Nanobody mutations against an ArsR family transcriptional regulator

The nanobody covers a largely helical surface, with an adjoining loop and a little strand, where alanines, leucines and a methionine lie beside acidic and polar side chains. The target is an ArsR family transcriptional regulator from the Erythrobacter/Porphyrobacter group, possibly just one domain of it. All structures and binding changes here are a computational model's predictions, not observations.

Target sequence: MSLAAAAAAQLLTIQRLEVLQLLADQPSGSANDAALCEALNAMSHVVSRDRMRELLFWLQAQGALHVLDLRMSSGMIVATLTERGHDIARGRSRIAGVAAIDGREA

Starting nanobody: QVQLVESGGGLVQVGGSLRLSCVVSGSTFEGSRIGWYRQAPGKRREMVADILTGDFLLYAGSVKGRFTISRDNAKKTSYLQMNNVKPEDTGVYYCRLKNDGDYWGQGTQVTVSS

Co-folded model of the target and the binder:
């Protein structure tokens, strides 16, 4: 694996954690993909809308959140944390492919 | 003329609480981004908490679980509730309003003492 590929893989695990943490900070545990992109951009972690959707669908496949797909009606998808997603965001549990809290490897 | 007036700063003991207020006049408040930033001597100004469009809440990692941002649209006021303060919270706290313009207050000093 090249140094560039290893760095990209690590960034992906960090982005996955950041999405869960952003959702956990919302009173509803919920946000749409555009709002999540705006939030990451404000943190200087620019993520495209397509990349955000990839992150969200991957996290749904792990059981960390549910996706409500409204692309045909309002042009967005809405993510809502599951209980497992909340636990990961707060460091009470871990999954492979999501960075550890406090910089430890997932 | 747009004015952002911070208040509520001062001296607070470690582990204590403080509430900052920012009153906005002369600009659209509801629907605007409103947030709090801080700067310690010799350091960069950093985001502390922000209310993005659609009322999406954003917090710096260092303040999560301790600080809460809120707004009262009727009073055109944003609040930053600071709980369980630490020495590293010391600095000048600035209110920021962003809509078509980008506006900053003059800042209010927060000093955390043991």
């Amino acid at each position: 694996m090249s140094l560039a590929a290893a760095a990209a893989a690590q960034l992906l695990t960090i982005q996955r954690l950041e999405v869960l943490q952003l959702l956990a900070d919302q009173p509803s545990g919920s946000a749409n993909d555009a709002a999540l992109c705006e939030a990451l951009n404000a943190m200087s972690h620019v993520v495209s809308r397509d990349r955000m959707r990839e992150l969200l669908f991957w996290l749904q496949a792990q059981g960390a959140l549910h996706v409500l797909d409204l692309r045909m009606s309002s042009g967005m998808i809405v993510a809502t944390l599951t209980e497992r997603g909340h636990d990961i965001a707060r460091g009470r549990s871990r999954i492979a492919g999501v960075a550890a809290i406090d910089g430890r490897e997932a | 003329q747009v004015q952002l007036v911070e208040s509520g700063g001062g001296l607070v003991q470690v582990g204590g609480s403080l509430r900052l207020s920012c009153v906005v006049s002369g600009s659209t408040f509801e629907g605007s981004r409103i947030g709090w930033y801080r700067q310690a001597p010799g350091k960069r100004r950093e985001m502390v908490a922000d209310i993005l469009t659609g009322d999406f809440l954003l917090y710096a990692g260092s303040v999560k679980g301790r600080f809460t941002i809120s707004r009262d649209n009727a009073k055109k006021t944003s609040y930053l509730q600071m709980n369980n303060v630490k020495p590293e919270d010391t600095g000048v706290y600035y209110c920021r309003l962003k809509n078509d313009g980008d506006y900053w207050g003059q800042g209010t000093q927060v000093t955390v003492s043991s």

Numbering runs sequentially along each chain, without an antibody scheme. Each design is made from, and compared with, the template: the best design so far. Mutations are always in the binder, and positions 52 to 59 lie in its CDR2 loop.

1. What happens with serine in place of Thr53, which hydrogen-bonds to the target's Glu38? Prediction: The mutation is tolerated, with about the same score, and the template stays. Serine keeps the bond, so threonine's methyl group seems dispensable.

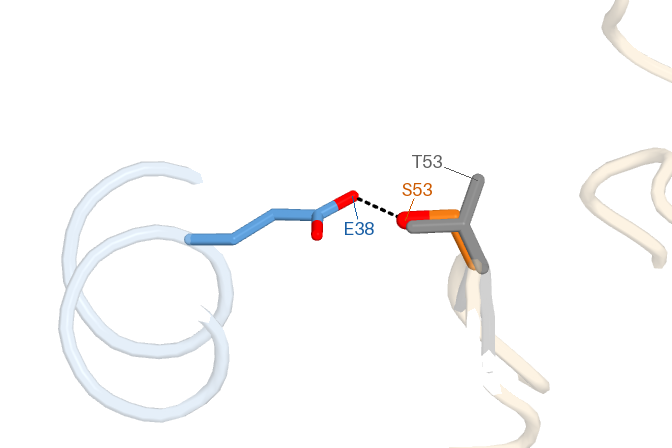
Serine in place of Thr53 beside Glu38, with the old side chain gray, the new one orange and the target blue. The close-ups each come from a single predicted structure, whose polar contacts are dashed; some don't hold up in repeat predictions, and the text doesn't count them.

2. What about serines in place of Arg33 and Asp55, with phenylalanine in place of Leu57? Arg33, in CDR1, grazes the target's Glu38 and Ala42, and Asp55 grazes its Gln26. Leu57 rests on the target's Pro27 and makes a backbone hydrogen bond to Gln26. Prediction: This design is inferior by the score and is dropped. Positions 55 and 57 keep their contacts, but Ser33 has no steady partner, Thr53 loses Glu38 and binder Leu58 leaves the target's Met43. No single mutation can be blamed.

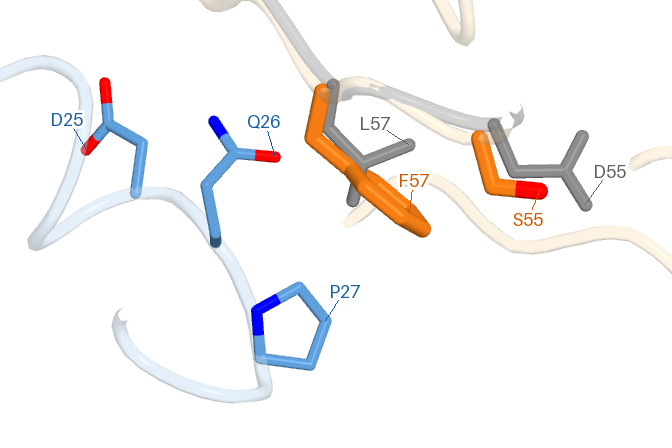
Phenylalanine in place of Leu57 and serine in place of Asp55, with the target's Asp25, Gln26 and Pro27.

3. How does serine fare in place of Leu57, the partner of the target's Gln26 and Pro27? Prediction: It is severely damaging and is discarded. The model finds no reliable binding arrangement. Serine could still make the backbone bond, so the likely loss is nonpolar cover for the proline ring.

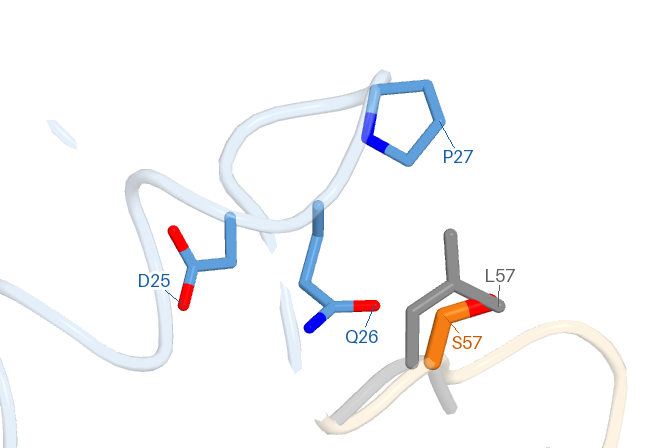
Serine in place of Leu57, with the target's Asp25, Gln26 and Pro27.

4. What does arginine do in place of Thr53, the hydrogen-bond partner of the target's Glu38? Prediction: The score hardly moves, and the template stands. Arginine forms a salt bridge with Glu38, but the cost of desolvating and ordering it may cancel the attraction.

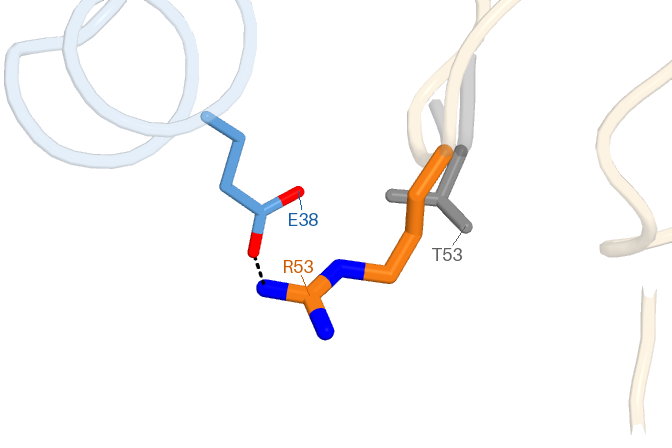
Arginine in place of Thr53, with the target's Glu38.

5. What follows from histidine in place of Ser32, serine in place of Thr53 and isoleucine in place of Phe56? Ser32, in CDR1, has no steady contact, Thr53 bonds to the target's Glu38, and Phe56 lies against its Leu22, Gln26, Ala31, Ala35, Leu36 and Ala39. Prediction: Superior by the score, this design becomes the template. His32 finds no steady partner and Ser53 keeps the bond. Ile56 retains Gln26, Ala35, Leu36 and Ala39, while binder Leu58 loses Met43. A compact side chain may suit this mostly nonpolar patch, though isoleucine's contribution is not isolated.

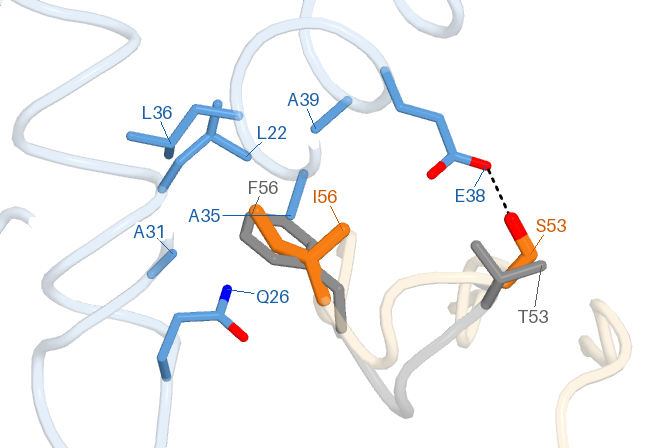
Isoleucine in place of Phe56 and serine in place of Thr53, with target residues including Gln26, Ala35, Leu36, Glu38 and Ala39.

6. What is the effect of aspartate in place of Tyr59, which leans on the target's Asp25? Prediction: The design is far inferior by the score and is set aside. It has no dependable docked structure. Removing the ring and putting a negative charge near Asp25 probably both hurt.

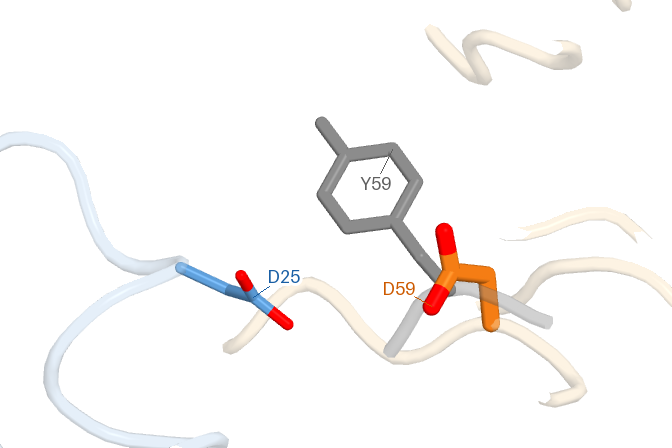
Aspartate in place of Tyr59, with the target's Asp25.

7. How does the interface respond to tyrosine in place of Leu52, which sits against the target's Glu38 and Ala39? Prediction: The mutation is heavily damaging and is not kept. Tyrosine meets Ala42 instead, while binder Ile56 gains Leu22. The ring seems too bulky for leucine's place on the helix.

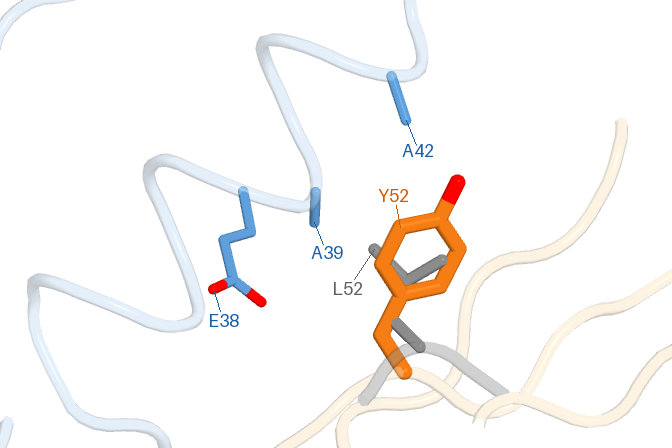
Tyrosine in place of Leu52, with the target's Glu38, Ala39 and Ala42.

8. And serine in place of Leu58, which in this template touches the target's Ala39? Prediction: The design is inferior by the score, so leucine stays. Serine only brushes Leu22, Asp25 and Met43. Binder Tyr59 gains a backbone hydrogen bond to Asp25, but Leu52 loses Glu38 and Ile56 loses Leu36. Leu58's nonpolar bulk may help seat the whole loop.

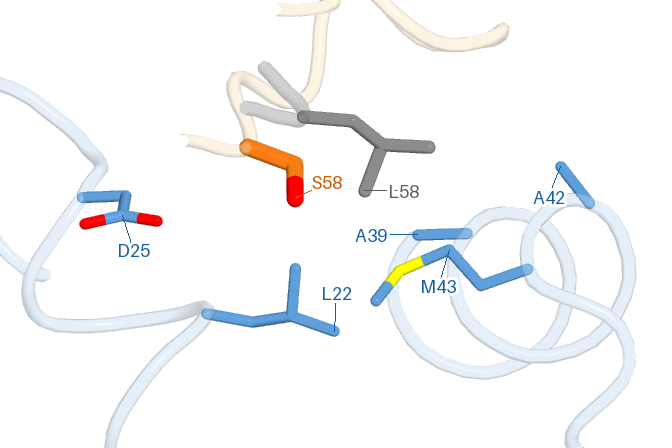
Serine in place of Leu58, with the target's Leu22, Asp25, Ala39, Ala42 and Met43.

9. What comes of serine in place of His32, aspartate in place of Arg33 and leucine in place of Ile56? His32 has no steady contact, Arg33 skims the target's Ala42, and Ile56 covers its Gln26, Ala35, Leu36 and Ala39. Prediction: The combination is damaging and is dropped. Ser32 remains unengaged, Asp33 brings a like charge near Glu38, Leu56 keeps only Ala35, and Ser53 loses its bond to Glu38. Repulsion, poorer fit or both could be responsible.

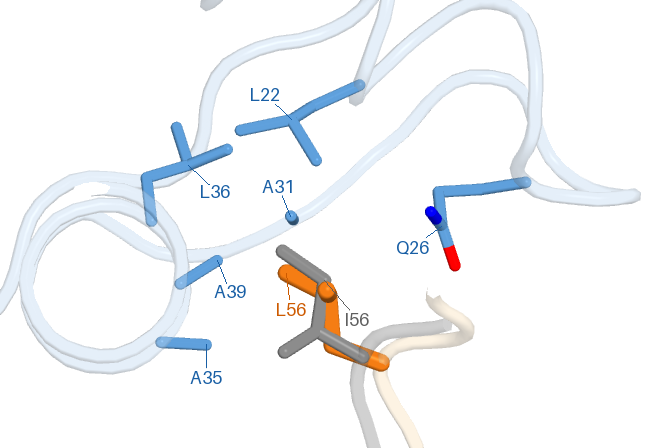
Leucine in place of Ile56, with target residues including Gln26, Ala35, Leu36 and Ala39.

10. What about tyrosine alone in place of Ile56, on that same target patch? Prediction: It is far inferior by the score, and isoleucine remains. Tyrosine contacts Leu22, Gln26, Ala31 and Ala35, and hydrogen-bonds to Gln26 and the Leu22 backbone. However, it gives up Leu36 and Ala39, and binder Tyr59 leaves Asp25. Since phenylalanine fits here in the starting design, accommodating the hydroxyl may be what shifts the loop.

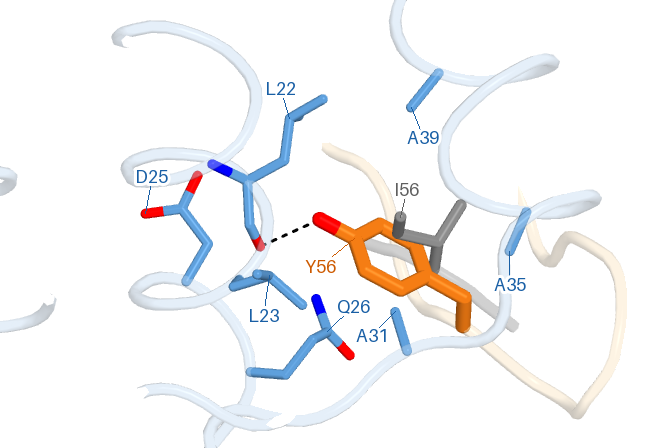
Tyrosine in place of Ile56, with target residues including Leu22, Gln26, Ala31 and Ala35.

11. How does isoleucine do in place of Leu52, against the target's Glu38 and Ala39? Prediction: This mutation is damaging and is not adopted. The contacts are unchanged and do not explain the result. Branching nearer the backbone may fit less comfortably.

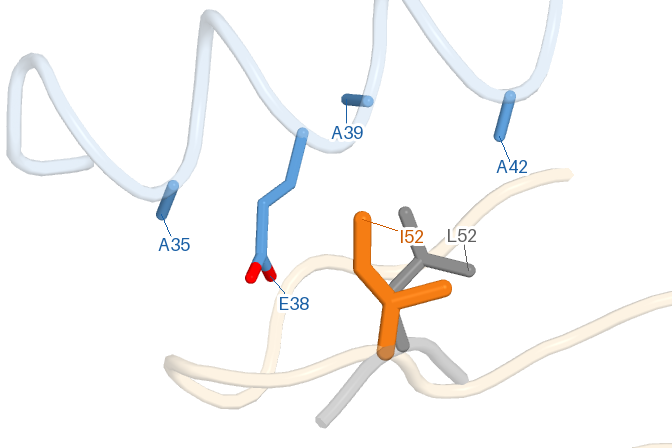
Isoleucine in place of Leu52, with the target's Ala35, Glu38, Ala39 and Ala42.

12. And phenylalanine in place of Leu52, beside the same target residues? Prediction: By the score it is inferior, so Leu52 stays. Like tyrosine, it trades Glu38 and Ala39 for Ala42, although binder Ile56 gains Leu22 and Leu58 regains Met43. The site appears to favor leucine's shape over a ring.

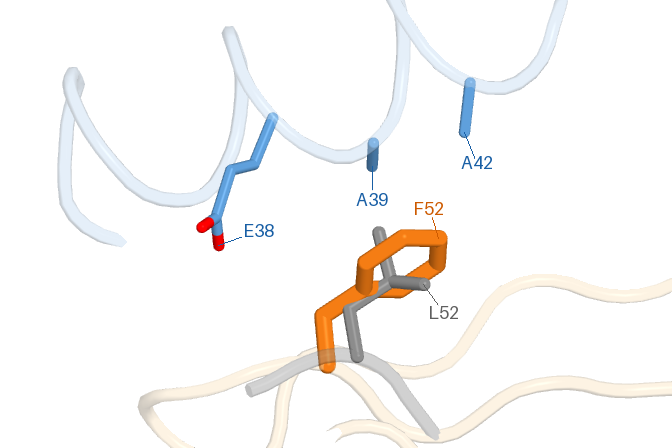
Phenylalanine in place of Leu52, with the target's Glu38, Ala39 and Ala42.

13. What happens with serine in place of Ile56, over the target's Gln26, Ala35, Leu36 and Ala39? Prediction: The mutation is strongly damaging and is discarded. The binder cannot be placed with confidence, probably because a small polar side chain leaves the patch unfilled.

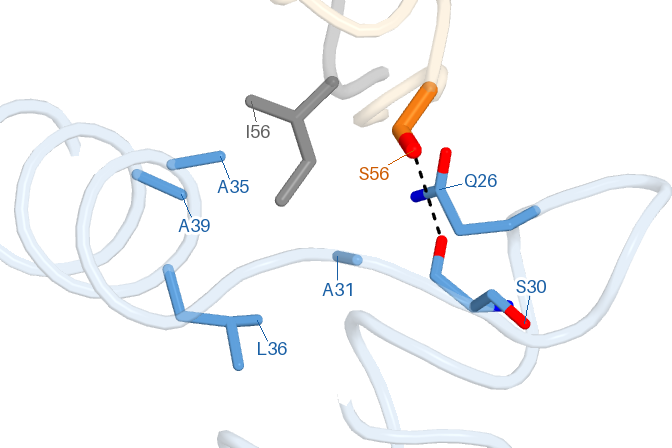
Serine in place of Ile56, with target residues including Gln26, Ala35, Leu36 and Ala39.

14. What does glycine do in place of Asp55, which only grazes the target's Gln26? Prediction: It is advantageous, and this design is the new template. Glycine is just as lightly engaged, but neighboring Ile56 now reaches the target's Ala31. The benefit may be indirect, from an easier turn in the loop or less negative charge near an acidic surface.

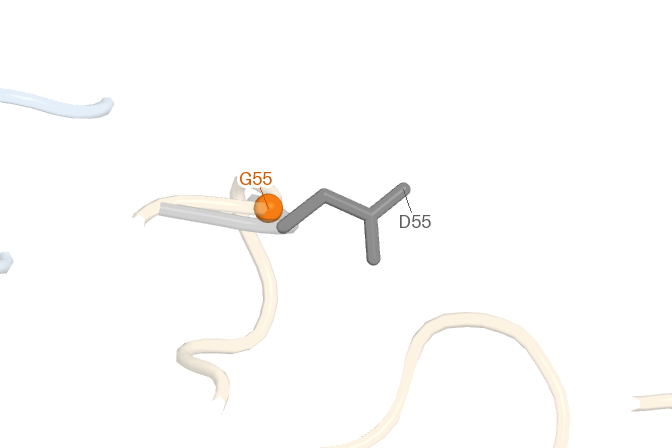
Glycine in place of Asp55, with no target residue close enough to be drawn.

15. How does arginine fare in place of Ile56, now touching the target's Gln26, Ala31, Ala35, Leu36 and Ala39? Prediction: Far inferior by the score, it is not kept. No convincing complex emerges. Burying a long, charged side chain in mostly nonpolar surroundings is likely to be costly.

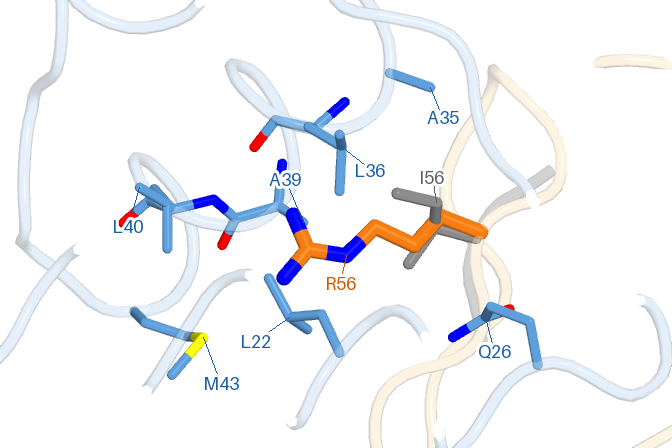
Arginine in place of Ile56, laid onto the template's pose, with target residues including Gln26, Ala35, Leu36 and Ala39.

16. What about histidine in place of Gly55, glutamate in place of Ile56 and arginine in place of Leu57? Gly55 brushes the target's Gln26, Ile56 fills the nonpolar patch, and Leu57 engages Gln26 and Pro27. Prediction: Together they are severely damaging, and the template stands. The binding position becomes uncertain. Charging both nonpolar anchors is a plausible cause, but the mutations' effects cannot be separated.

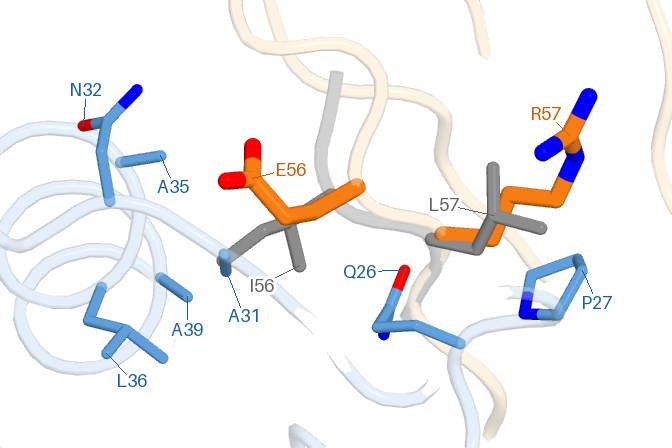
Glutamate in place of Ile56 and arginine in place of Leu57, laid onto the template's pose, with target residues including Gln26, Pro27, Ala35 and Leu36.

17. What follows from alanine in place of Ser53, which hydrogen-bonds to the target's Glu38 through both side chain and backbone? Prediction: The mutation is tolerated, scoring about level, and serine stays. Alanine keeps the backbone bond, suggesting that the hydroxyl adds little.

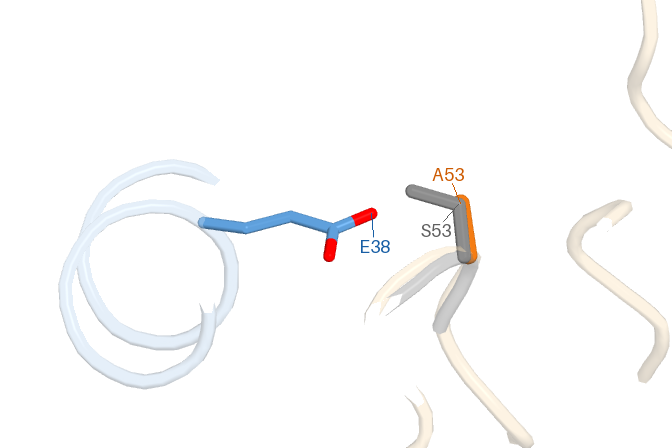
Alanine in place of Ser53, with the target's Glu38.

18. What is the effect of serine in place of Gly54, whose backbone hydrogen-bonds to the target's Glu38? Prediction: The design is superior by the score and becomes the template. Ser54 keeps that bond, adds a side-chain bond to Glu38 and nestles against Ala35. Binder Leu58 gains Ala39, while Ser53 loses its side-chain bond and Ile56 loses Ala31. Position 54 seems the better place for a hydroxyl, perhaps because the residue also covers the helix.

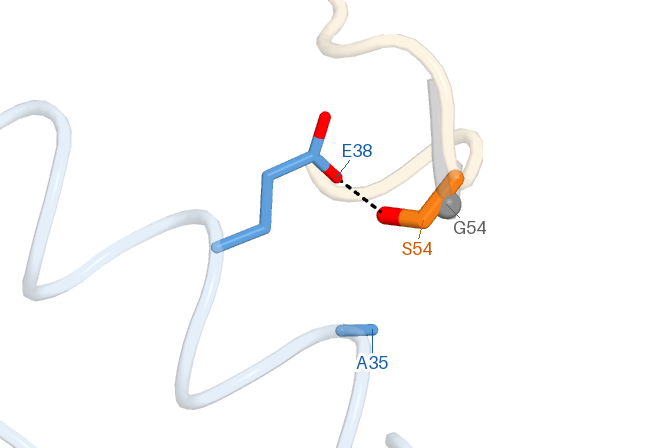
Serine in place of Gly54, with the target's Ala35 and Glu38.

This last design is the best overall, far superior to the start by the score, with a confidently modelled interface. It carries the mutations to His32, Ser53, Ser54, Gly55 and Ile56.

Final nanobody: QVQLVESGGGLVQVGGSLRLSCVVSGSTFEGHRIGWYRQAPGKRREMVADILSSGILLYAGSVKGRFTISRDNAKKTSYLQMNNVKPEDTGVYYCRLKNDGDYWGQGTQVTVSS

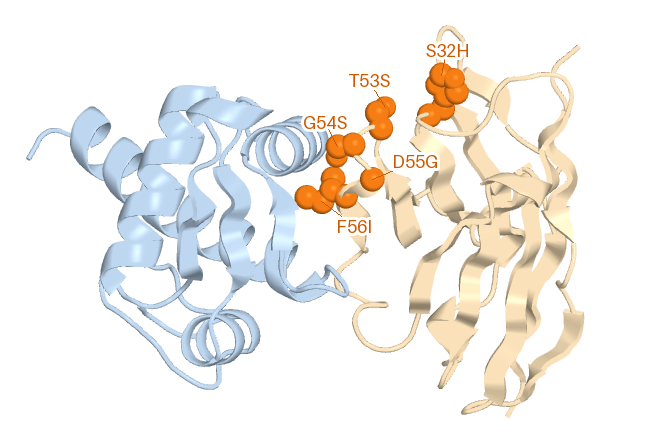
The whole final complex, with the target pale blue, the binder pale orange and side chains that differ from the start as orange spheres.

The predictions favor a CDR2 that lays well-fitted nonpolar side chains on this target. Binder position 56 does best with isoleucine, against the target's Gln26, Ala35, Leu36 and Ala39. Leucines suit position 52 against Glu38 and Ala39, position 57 over Gln26 and Pro27, and position 58 against Ala39 and Met43. The target's Asp25 is met by binder Tyr59 and by a salt bridge from framework Lys64, which was never varied. Its Glu38 takes backbone hydrogen bonds from positions 53 and 54, with serine favored at 54 and latitude at 53. Glycine is favored at 55.

The predictions argue against rings or isoleucine at 52, serine at 56 to 58, tyrosine or arginine at 56, and aspartate at 59. An acidic residue at 33, near the target's Glu38, is also suspect, though seen only in combination. Extra hydrogen bonds appear to be poor compensation for disturbing the nonpolar fit.